Shaping a nanobody against a Paenibacillus DUF1871 protein

A phenylalanine sat where a short loop ran into a helix on the target, a DUF1871 domain-containing protein from Paenibacillus. Acidic and hydroxyl-bearing residues surrounded it, and a second, lysine-rich helix completed the site. All structures and outcomes here came from computational prediction, and none was tested in the lab.

Target sequence, possibly one domain of the protein: MDKNLNEIKEIINEWNPIKIEPLLDDEYTVEVQLINDYLQKHEDITFSDLGEKINDIFDNKFKGYFIKTEESFYIAKKILKTK

Starting nanobody: QVQLVQSGGGLVQAGGSLRLSCAASVRISSLYSMGWYRQAPGKQRELVADISRRGSTYYADSGKGRFTISRDNAKNTVYLQMNRLKPEDTAVYYCHAFRPSDTIEDAWGQGTQVTVSS

The predicted pose of the binder on its target:
Amino acid sequence: MDKNLNEIKEIINEWNPIKIEPLLDDEYTVEVQLINDYLQKHEDITFSDLGEKINDIFDNKFKGYFIKTEESFYIAKKILKTK
Amino acid sequence: QVQLVQSGGGLVQAGGSLRLSCAASVRISSLYSMGWYRQAPGKQRELVADISRRGSTYYADSGKGRFTISRDNAKNTVYLQMNRLKPEDTAVYYCHAFRPSDTIEDAWGQGTQVTVSS
Repeated sequence: MDKNLNEIKEIINEWNPIKIEPLLDDEYTVEVQLINDYLQKHEDITFSDLGEKINDIFDNKFKGYFIKTEESFYIAKKILKTK
Repeated sequence: QVQLVQSGGGLVQAGGSLRLSCAASVRISSLYSMGWYRQAPGKQRELVADISRRGSTYYADSGKGRFTISRDNAKNTVYLQMNRLKPEDTAVYYCHAFRPSDTIEDAWGQGTQVTVSS
């Protein structure tokens, strides 16, 4: 299990922006993988770049249930802190 | 604690330019990122631009193509060059720095008024 991937998963699950209840551990697996893939392709990144990418990922997946938010920038800071 | 001291700003006619400066009390290469936010009266504070410790930049749509963020590590200073200013750019501009610690730590400058007259 990739340590970075698991840390991203824990942060995203705690955030739970869609407010899924009950939240299964693997509910956001696709989104977590997309975030990890983006980080692997971008050696140096600002939290704002990552935050907008997170907004795009969730907006594309959850049209009608997710609204782009400044919370994604805070989540990006948490993810980048772990690197 | 990181301290941020801003300079620059003021009144300018539409179409004009200003450069904002922000000096840090620590080496800026040790910060995750630095950047600029702005807040107009009655609006929420919004990101303008930020720059990573290795120099990667990000720009919000409102200033993309008109604003340039840069840094000078020797002077511990980050700059925001604002060109082709519009009245809607009128706001208080805040310098921001992000330093990870046991908790997320943000530092903010004192704010600089930018006023763009038509």

Residues are numbered sequentially along each chain, not by an antibody scheme. At the start, the binder's CDR2 lay along the target from D44 to E52, while CDR3 touched that phenylalanine, F47, and the helix carrying Y74, K77, K78 and K81. Each step mutated the current lead, the best design so far, and was compared with it.

The first step, I104Q with D106W in CDR3, lowered predicted affinity. The binder's I104 had rested against target Y74, K77 and K78, and its D106 had formed a salt bridge with K77. The variant had no reliable pose, perhaps because it gave up both a hydrophobic contact and a charge pair.

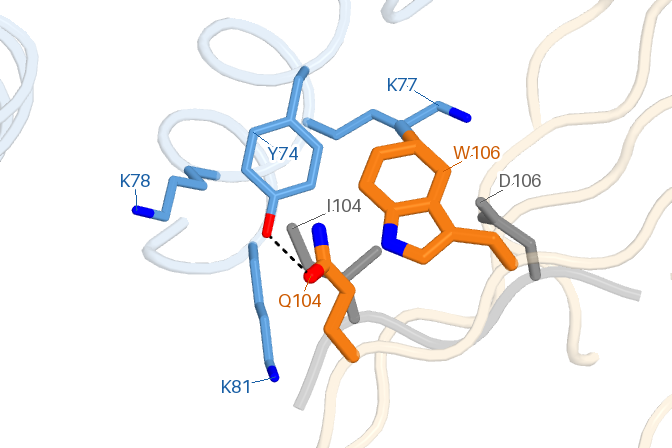
I104Q and D106W near target Y74, K77, K78 and K81, with old side chains gray, new ones orange and target residues blue. Throughout, dashed lines are the polar contacts of just the one model drawn; the description keeps to bonds found in a majority of the models.

In CDR2, S56N with Y58R scored below the lead. The serine had hydrogen-bonded to the side chain and backbone of target D44, and the tyrosine had covered S48, D49 and E52. Arginine might seem suited to those acids, but no dependable binding mode emerged.

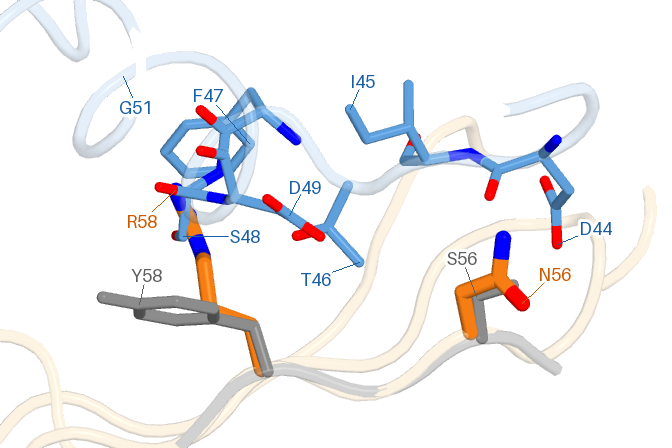
Y58R and S56N, overlaid on the earlier pose, near target D44, S48 and D49.

T33 replaced serine in CDR1 as histidine replaced Y58, and this pair, S33T and Y58H, was expected to enhance affinity. Where serine had only grazed target F47, threonine, with its extra methyl, nestled against T46 and F47. Histidine kept the tyrosine's contacts and added a hydrogen bond to target E52. The binder's framework L47 also reached target E70 and F73, although its Y32 left L80 and its I104 left K77. The pair became the current lead.

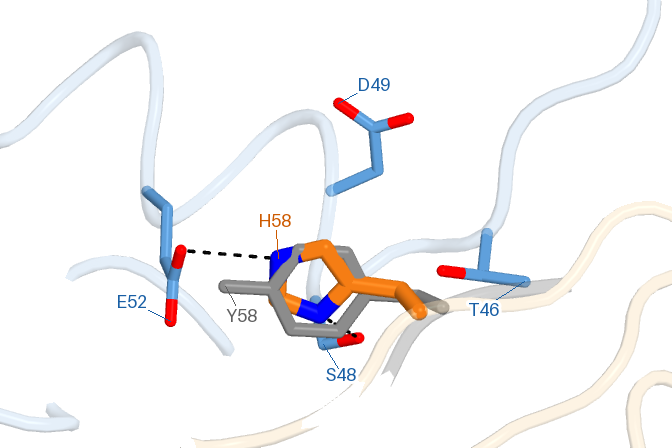
Y58H beside target T46, S48, D49 and E52.

Predicted affinity was far lower with D50E, I51V and D106R. The binder's D50 had hydrogen-bonded to target T46 and S48, while its I51 only brushed T46. Arginine at 106 swapped K77's salt-bridge partner for a like charge. The variant could not be placed with confidence, and the causes could not be separated.

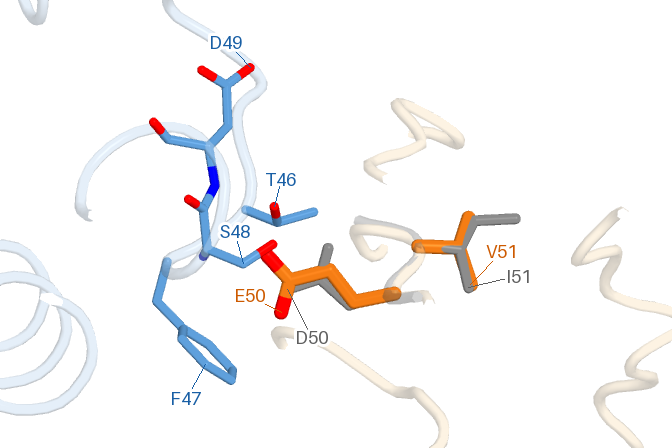
D50E and I51V, overlaid on the earlier pose, near target T46 to D49.

D50N with H58R was predicted to be very harmful. It changed the binder's partners for target T46, S48 and E52 all at once, removing a carboxylate and a ring, and left no trustworthy pose.

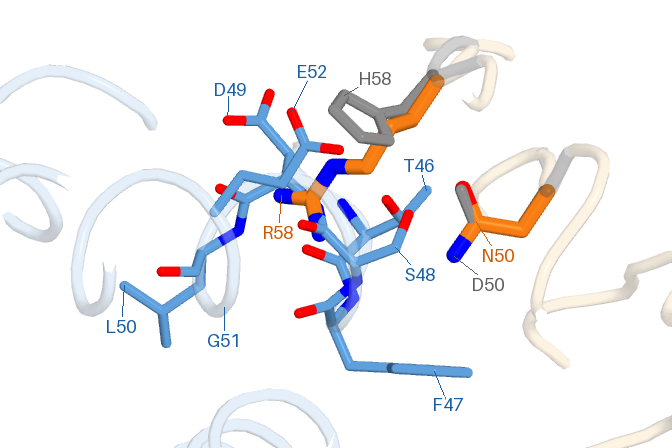
H58R and D50N, overlaid on the earlier pose, near target T46, S48 and E52.

P100A, in CDR3, scored above the current lead. Proline had been only skimming target K81, whereas alanine settled against it, possibly because the loop was freer without the ring. This mutation was carried forward.

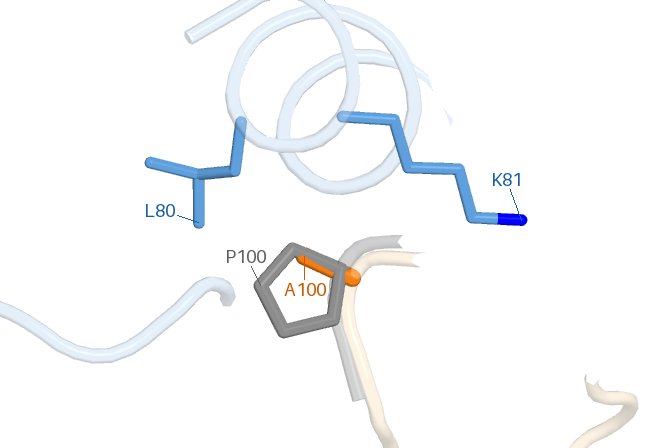
P100A beside target L80 and K81.

The combination of Y32Q, R54K and T103D was expected to be a much stronger binder. In CDR1, glutamine replaced a tyrosine with no lasting contact and hydrogen-bonded to the backbone of target I45. In CDR2, lysine stayed against target D44, trading arginine's salt bridge for a bond from its own backbone. D103, in CDR3, merely grazed target K81. The binder's T33 also gained a hydrogen bond to the F47 backbone, and its S52 closed in on D44 and I45. A closer fit along the target loop plausibly explained the gain, and all three mutations entered the current lead.

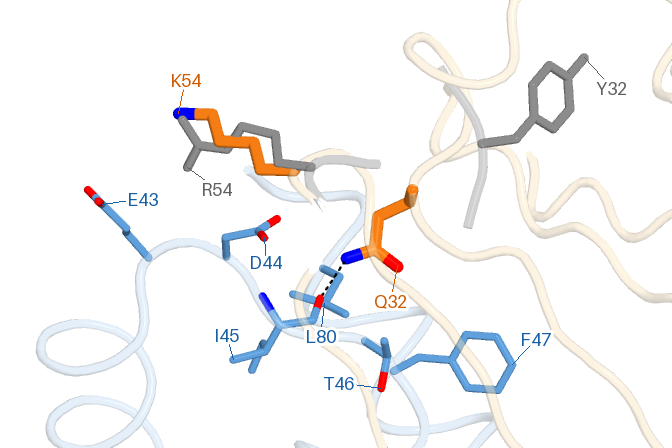
R54K and Y32Q near target D44, I45, T46 and F47.

S56F with H58A was expected to reduce affinity sharply. Phenylalanine lay against target D44, I45 and D49, but serine's hydrogen bonds to D44 were gone. Alanine barely reached the target and lost the bond to E52. Added hydrophobic bulk apparently could not make up for these polar contacts.

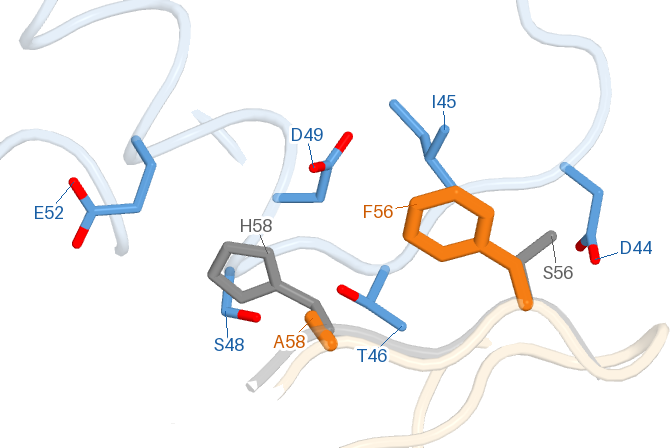
S56F and H58A near target D44, I45, D49 and E52.

The step combining T33G, F98L and D103W scored far below the current lead. Glycine gave up threonine's hold on target T46 and F47. In CDR3, leucine kept K77 and reached K81 but lost F47, and tryptophan found no steady partner. Other binder residues moved against F47, while Q32 lost its bond to the target loop.

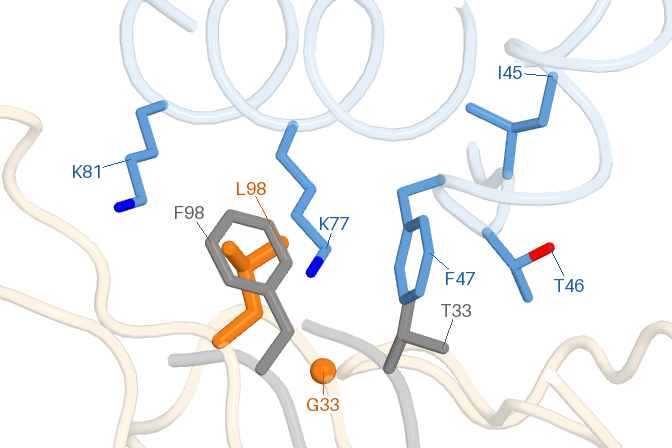
F98L and T33G near target T46, F47, K77 and K81.

D102P was predicted to be harmless, though no improvement, and was not kept. Proline, which has no backbone NH, lost the backbone hydrogen bond to target K81. The binder's F98 and A100 gained contacts around target L80, perhaps offsetting that loss, the bond from H58 to E52, and I104's contacts with Y74 and K77.

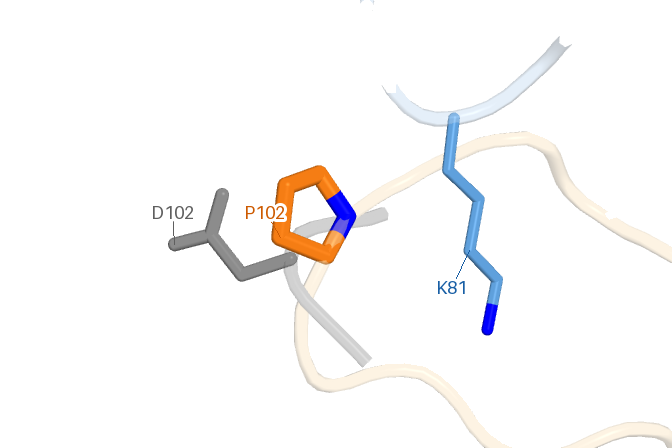
D102P beside target K81.

With D50Q and G55Y in CDR2, predicted affinity fell steeply. The nanobody adopted a different pose, in which glutamine bonded to target E70 instead of T46 and S48. Tyrosine, replacing a glycine at the edge of target D44, made no lasting contact.

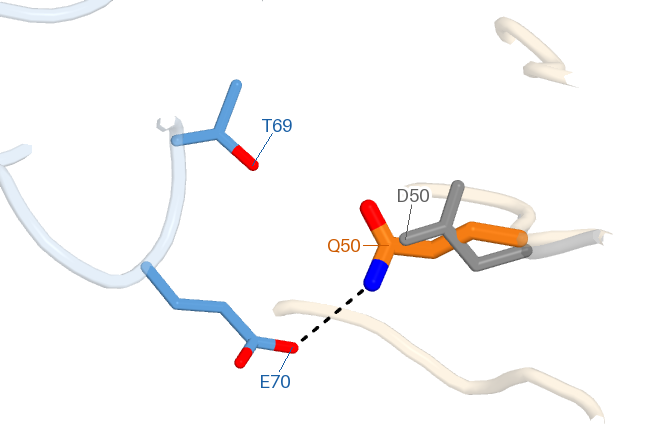
D50Q near target T69 and E70, with the old binder overlaid on the new pose.

S101D with D102P left predicted affinity about level, so the lead stood. Position 101 only skimmed target K81 as either serine or aspartate, and the new charge formed no salt bridge. The other contacts shifted much as with D102P alone.

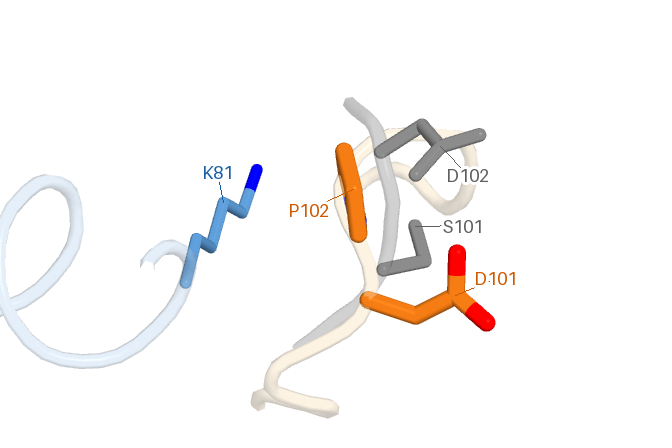
D102P and S101D beside target K81.

F98L together with S101D and D102P was expected to be a much weaker binder. Since the latter two had been neutral as a pair, this implicated F98L. Leucine again touched target K77 and K81 but not F47, and the binder's T33 lost its bond to the F47 backbone. Contact between the two aromatic rings probably helped seat the nanobody.

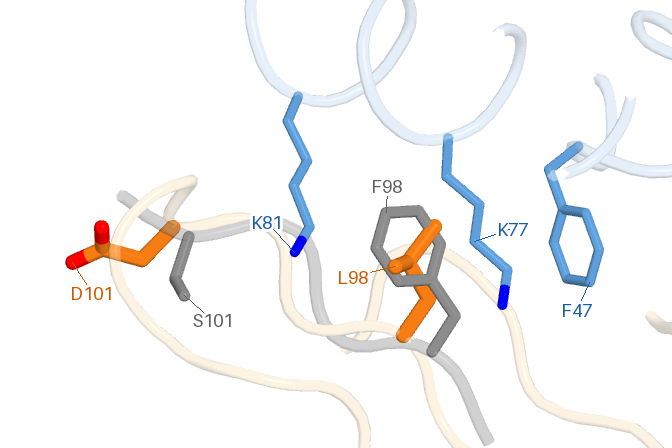
F98L and S101D near target F47, K77 and K81.

S56V, F98V and I104T together were predicted to be very harmful. Valine at 56, lacking a hydroxyl, lost the bonds to target D44, and threonine at 104 came away from Y74, K77 and K78. Valine at 98 still touched target F47 and K77, so merely reaching them did not rescue this variant.

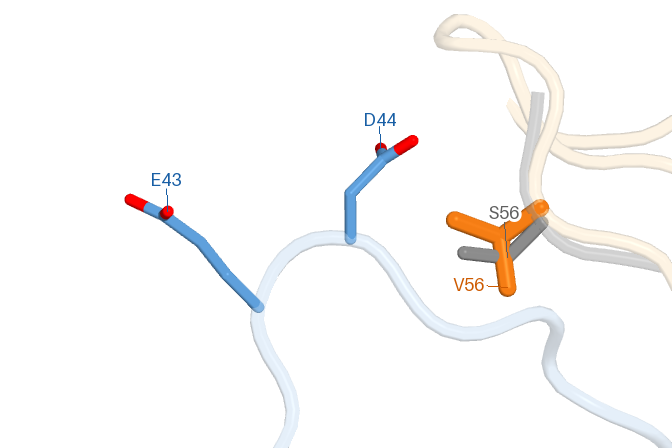
S56V near target E43 and D44.

D50L alone gave a far lower predicted affinity. Leucine is close to aspartate in size but cannot accept hydrogen bonds from the hydroxyls of target T46 and S48, which may be why no convincing pose remained.

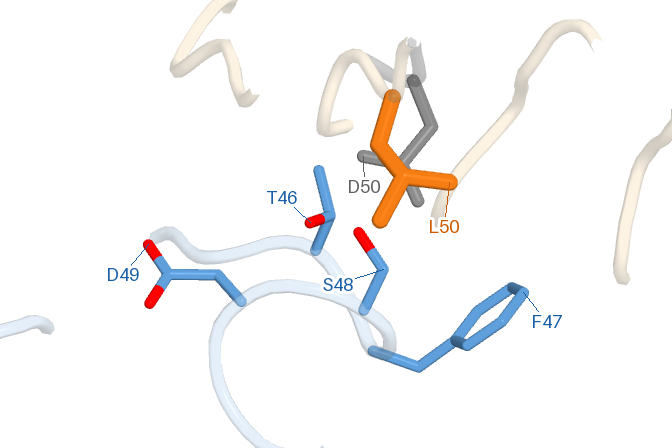
D50L, overlaid on the earlier pose, near target T46, F47 and S48.

D103Q scored about the same as the current lead and was not adopted. Both side chains only brushed target K81, suggesting that the charge at 103 contributed little to the earlier three-mutation gain.

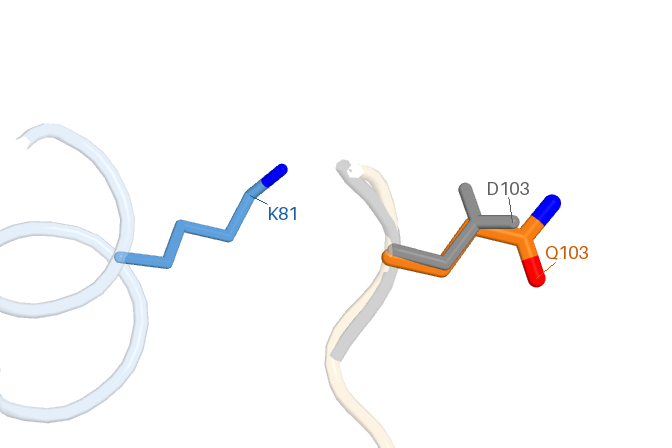
D103Q beside target K81.

On its own, D50N was expected to reduce affinity. Asparagine still lay against target T46 and bonded to S48, but the hydrogen bond to T46 disappeared, as did one from the binder's S56 to D44. Even this close mimic fell short, probably because two hydroxyls are better served by a carboxylate's two accepting oxygens.

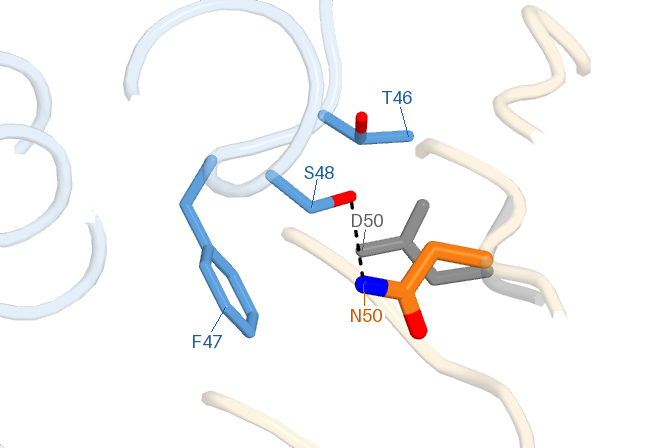
D50N beside target T46, F47 and S48.

T33I, H58R and D102Y scored far below the current lead. The original residues had hydrogen-bonded to the target at F47, E52 and K81, respectively. As in every variant with arginine at 58, the pose was uncertain, though that mutation was never tried alone.

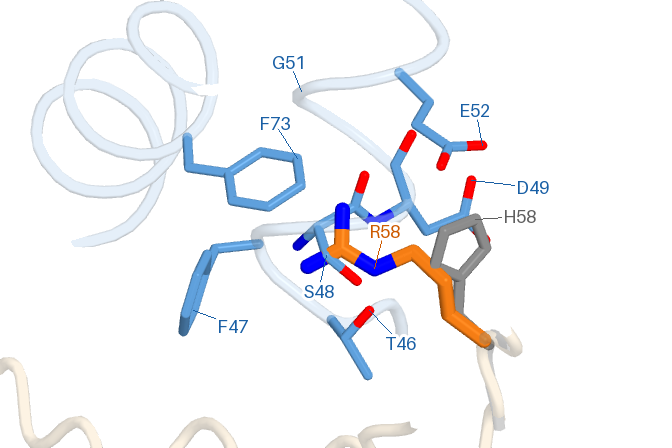
H58R, overlaid on the earlier pose, near target S48, D49 and E52.

Predicted affinity dropped greatly with D50P, I104L and D106E, and no reliable pose was found. Proline removed the carboxylate that had bonded to target T46 and S48. That could have been enough, so little could be learned about the milder swaps facing target Y74, K77 and K78.

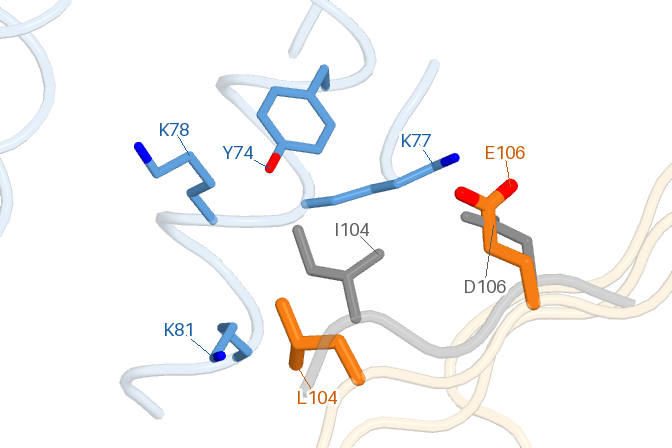
I104L and D106E, overlaid on the earlier pose, near target Y74, K77, K78 and K81.

The best design overall carried Y32Q, S33T, R54K, Y58H, P100A and T103D. It scored far above the starting nanobody, with a confidently predicted interface.

Final sequence: QVQLVQSGGGLVQAGGSLRLSCAASVRISSLQTMGWYRQAPGKQRELVADISRKGSTHYADSGKGRFTISRDNAKNTVYLQMNRLKPEDTAVYYCHAFRASDDIEDAWGQGTQVTVSS

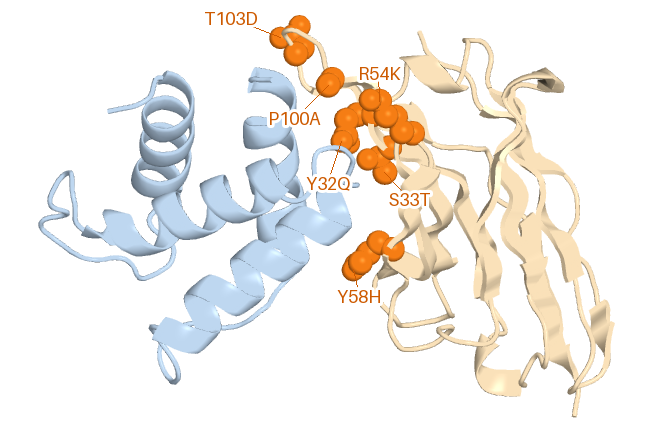
The final complex, with the target pale blue, the binder pale orange and the side chains changed from the start as orange spheres.

The predictions favored a binder that met the target stretch from D44 to S48 with compact polar groups. The clearest preference was for aspartate at binder position 50, facing target T46 and S48. Serines at 52 and 56 bonded to target D44, alongside the backbone of binder K54. Glutamine at 32 and threonine at 33 reached the target backbone, and histidine at 58 reached target E52, although these arrived in groups and could not be credited singly.

In CDR3, the predictions favored phenylalanine at 98, spanning target F47 and K77, and alanine over proline at 100. Isoleucine at 104 and aspartate at 106 complemented the lysine-rich helix, but were only ever changed alongside other residues. Positions 101 to 103 tolerated some substitutions without gain. The changes to avoid were replacing binder D50, putting leucine at 98 and, on evidence from combined mutations only, losing the serine at 56 or placing arginine at 58.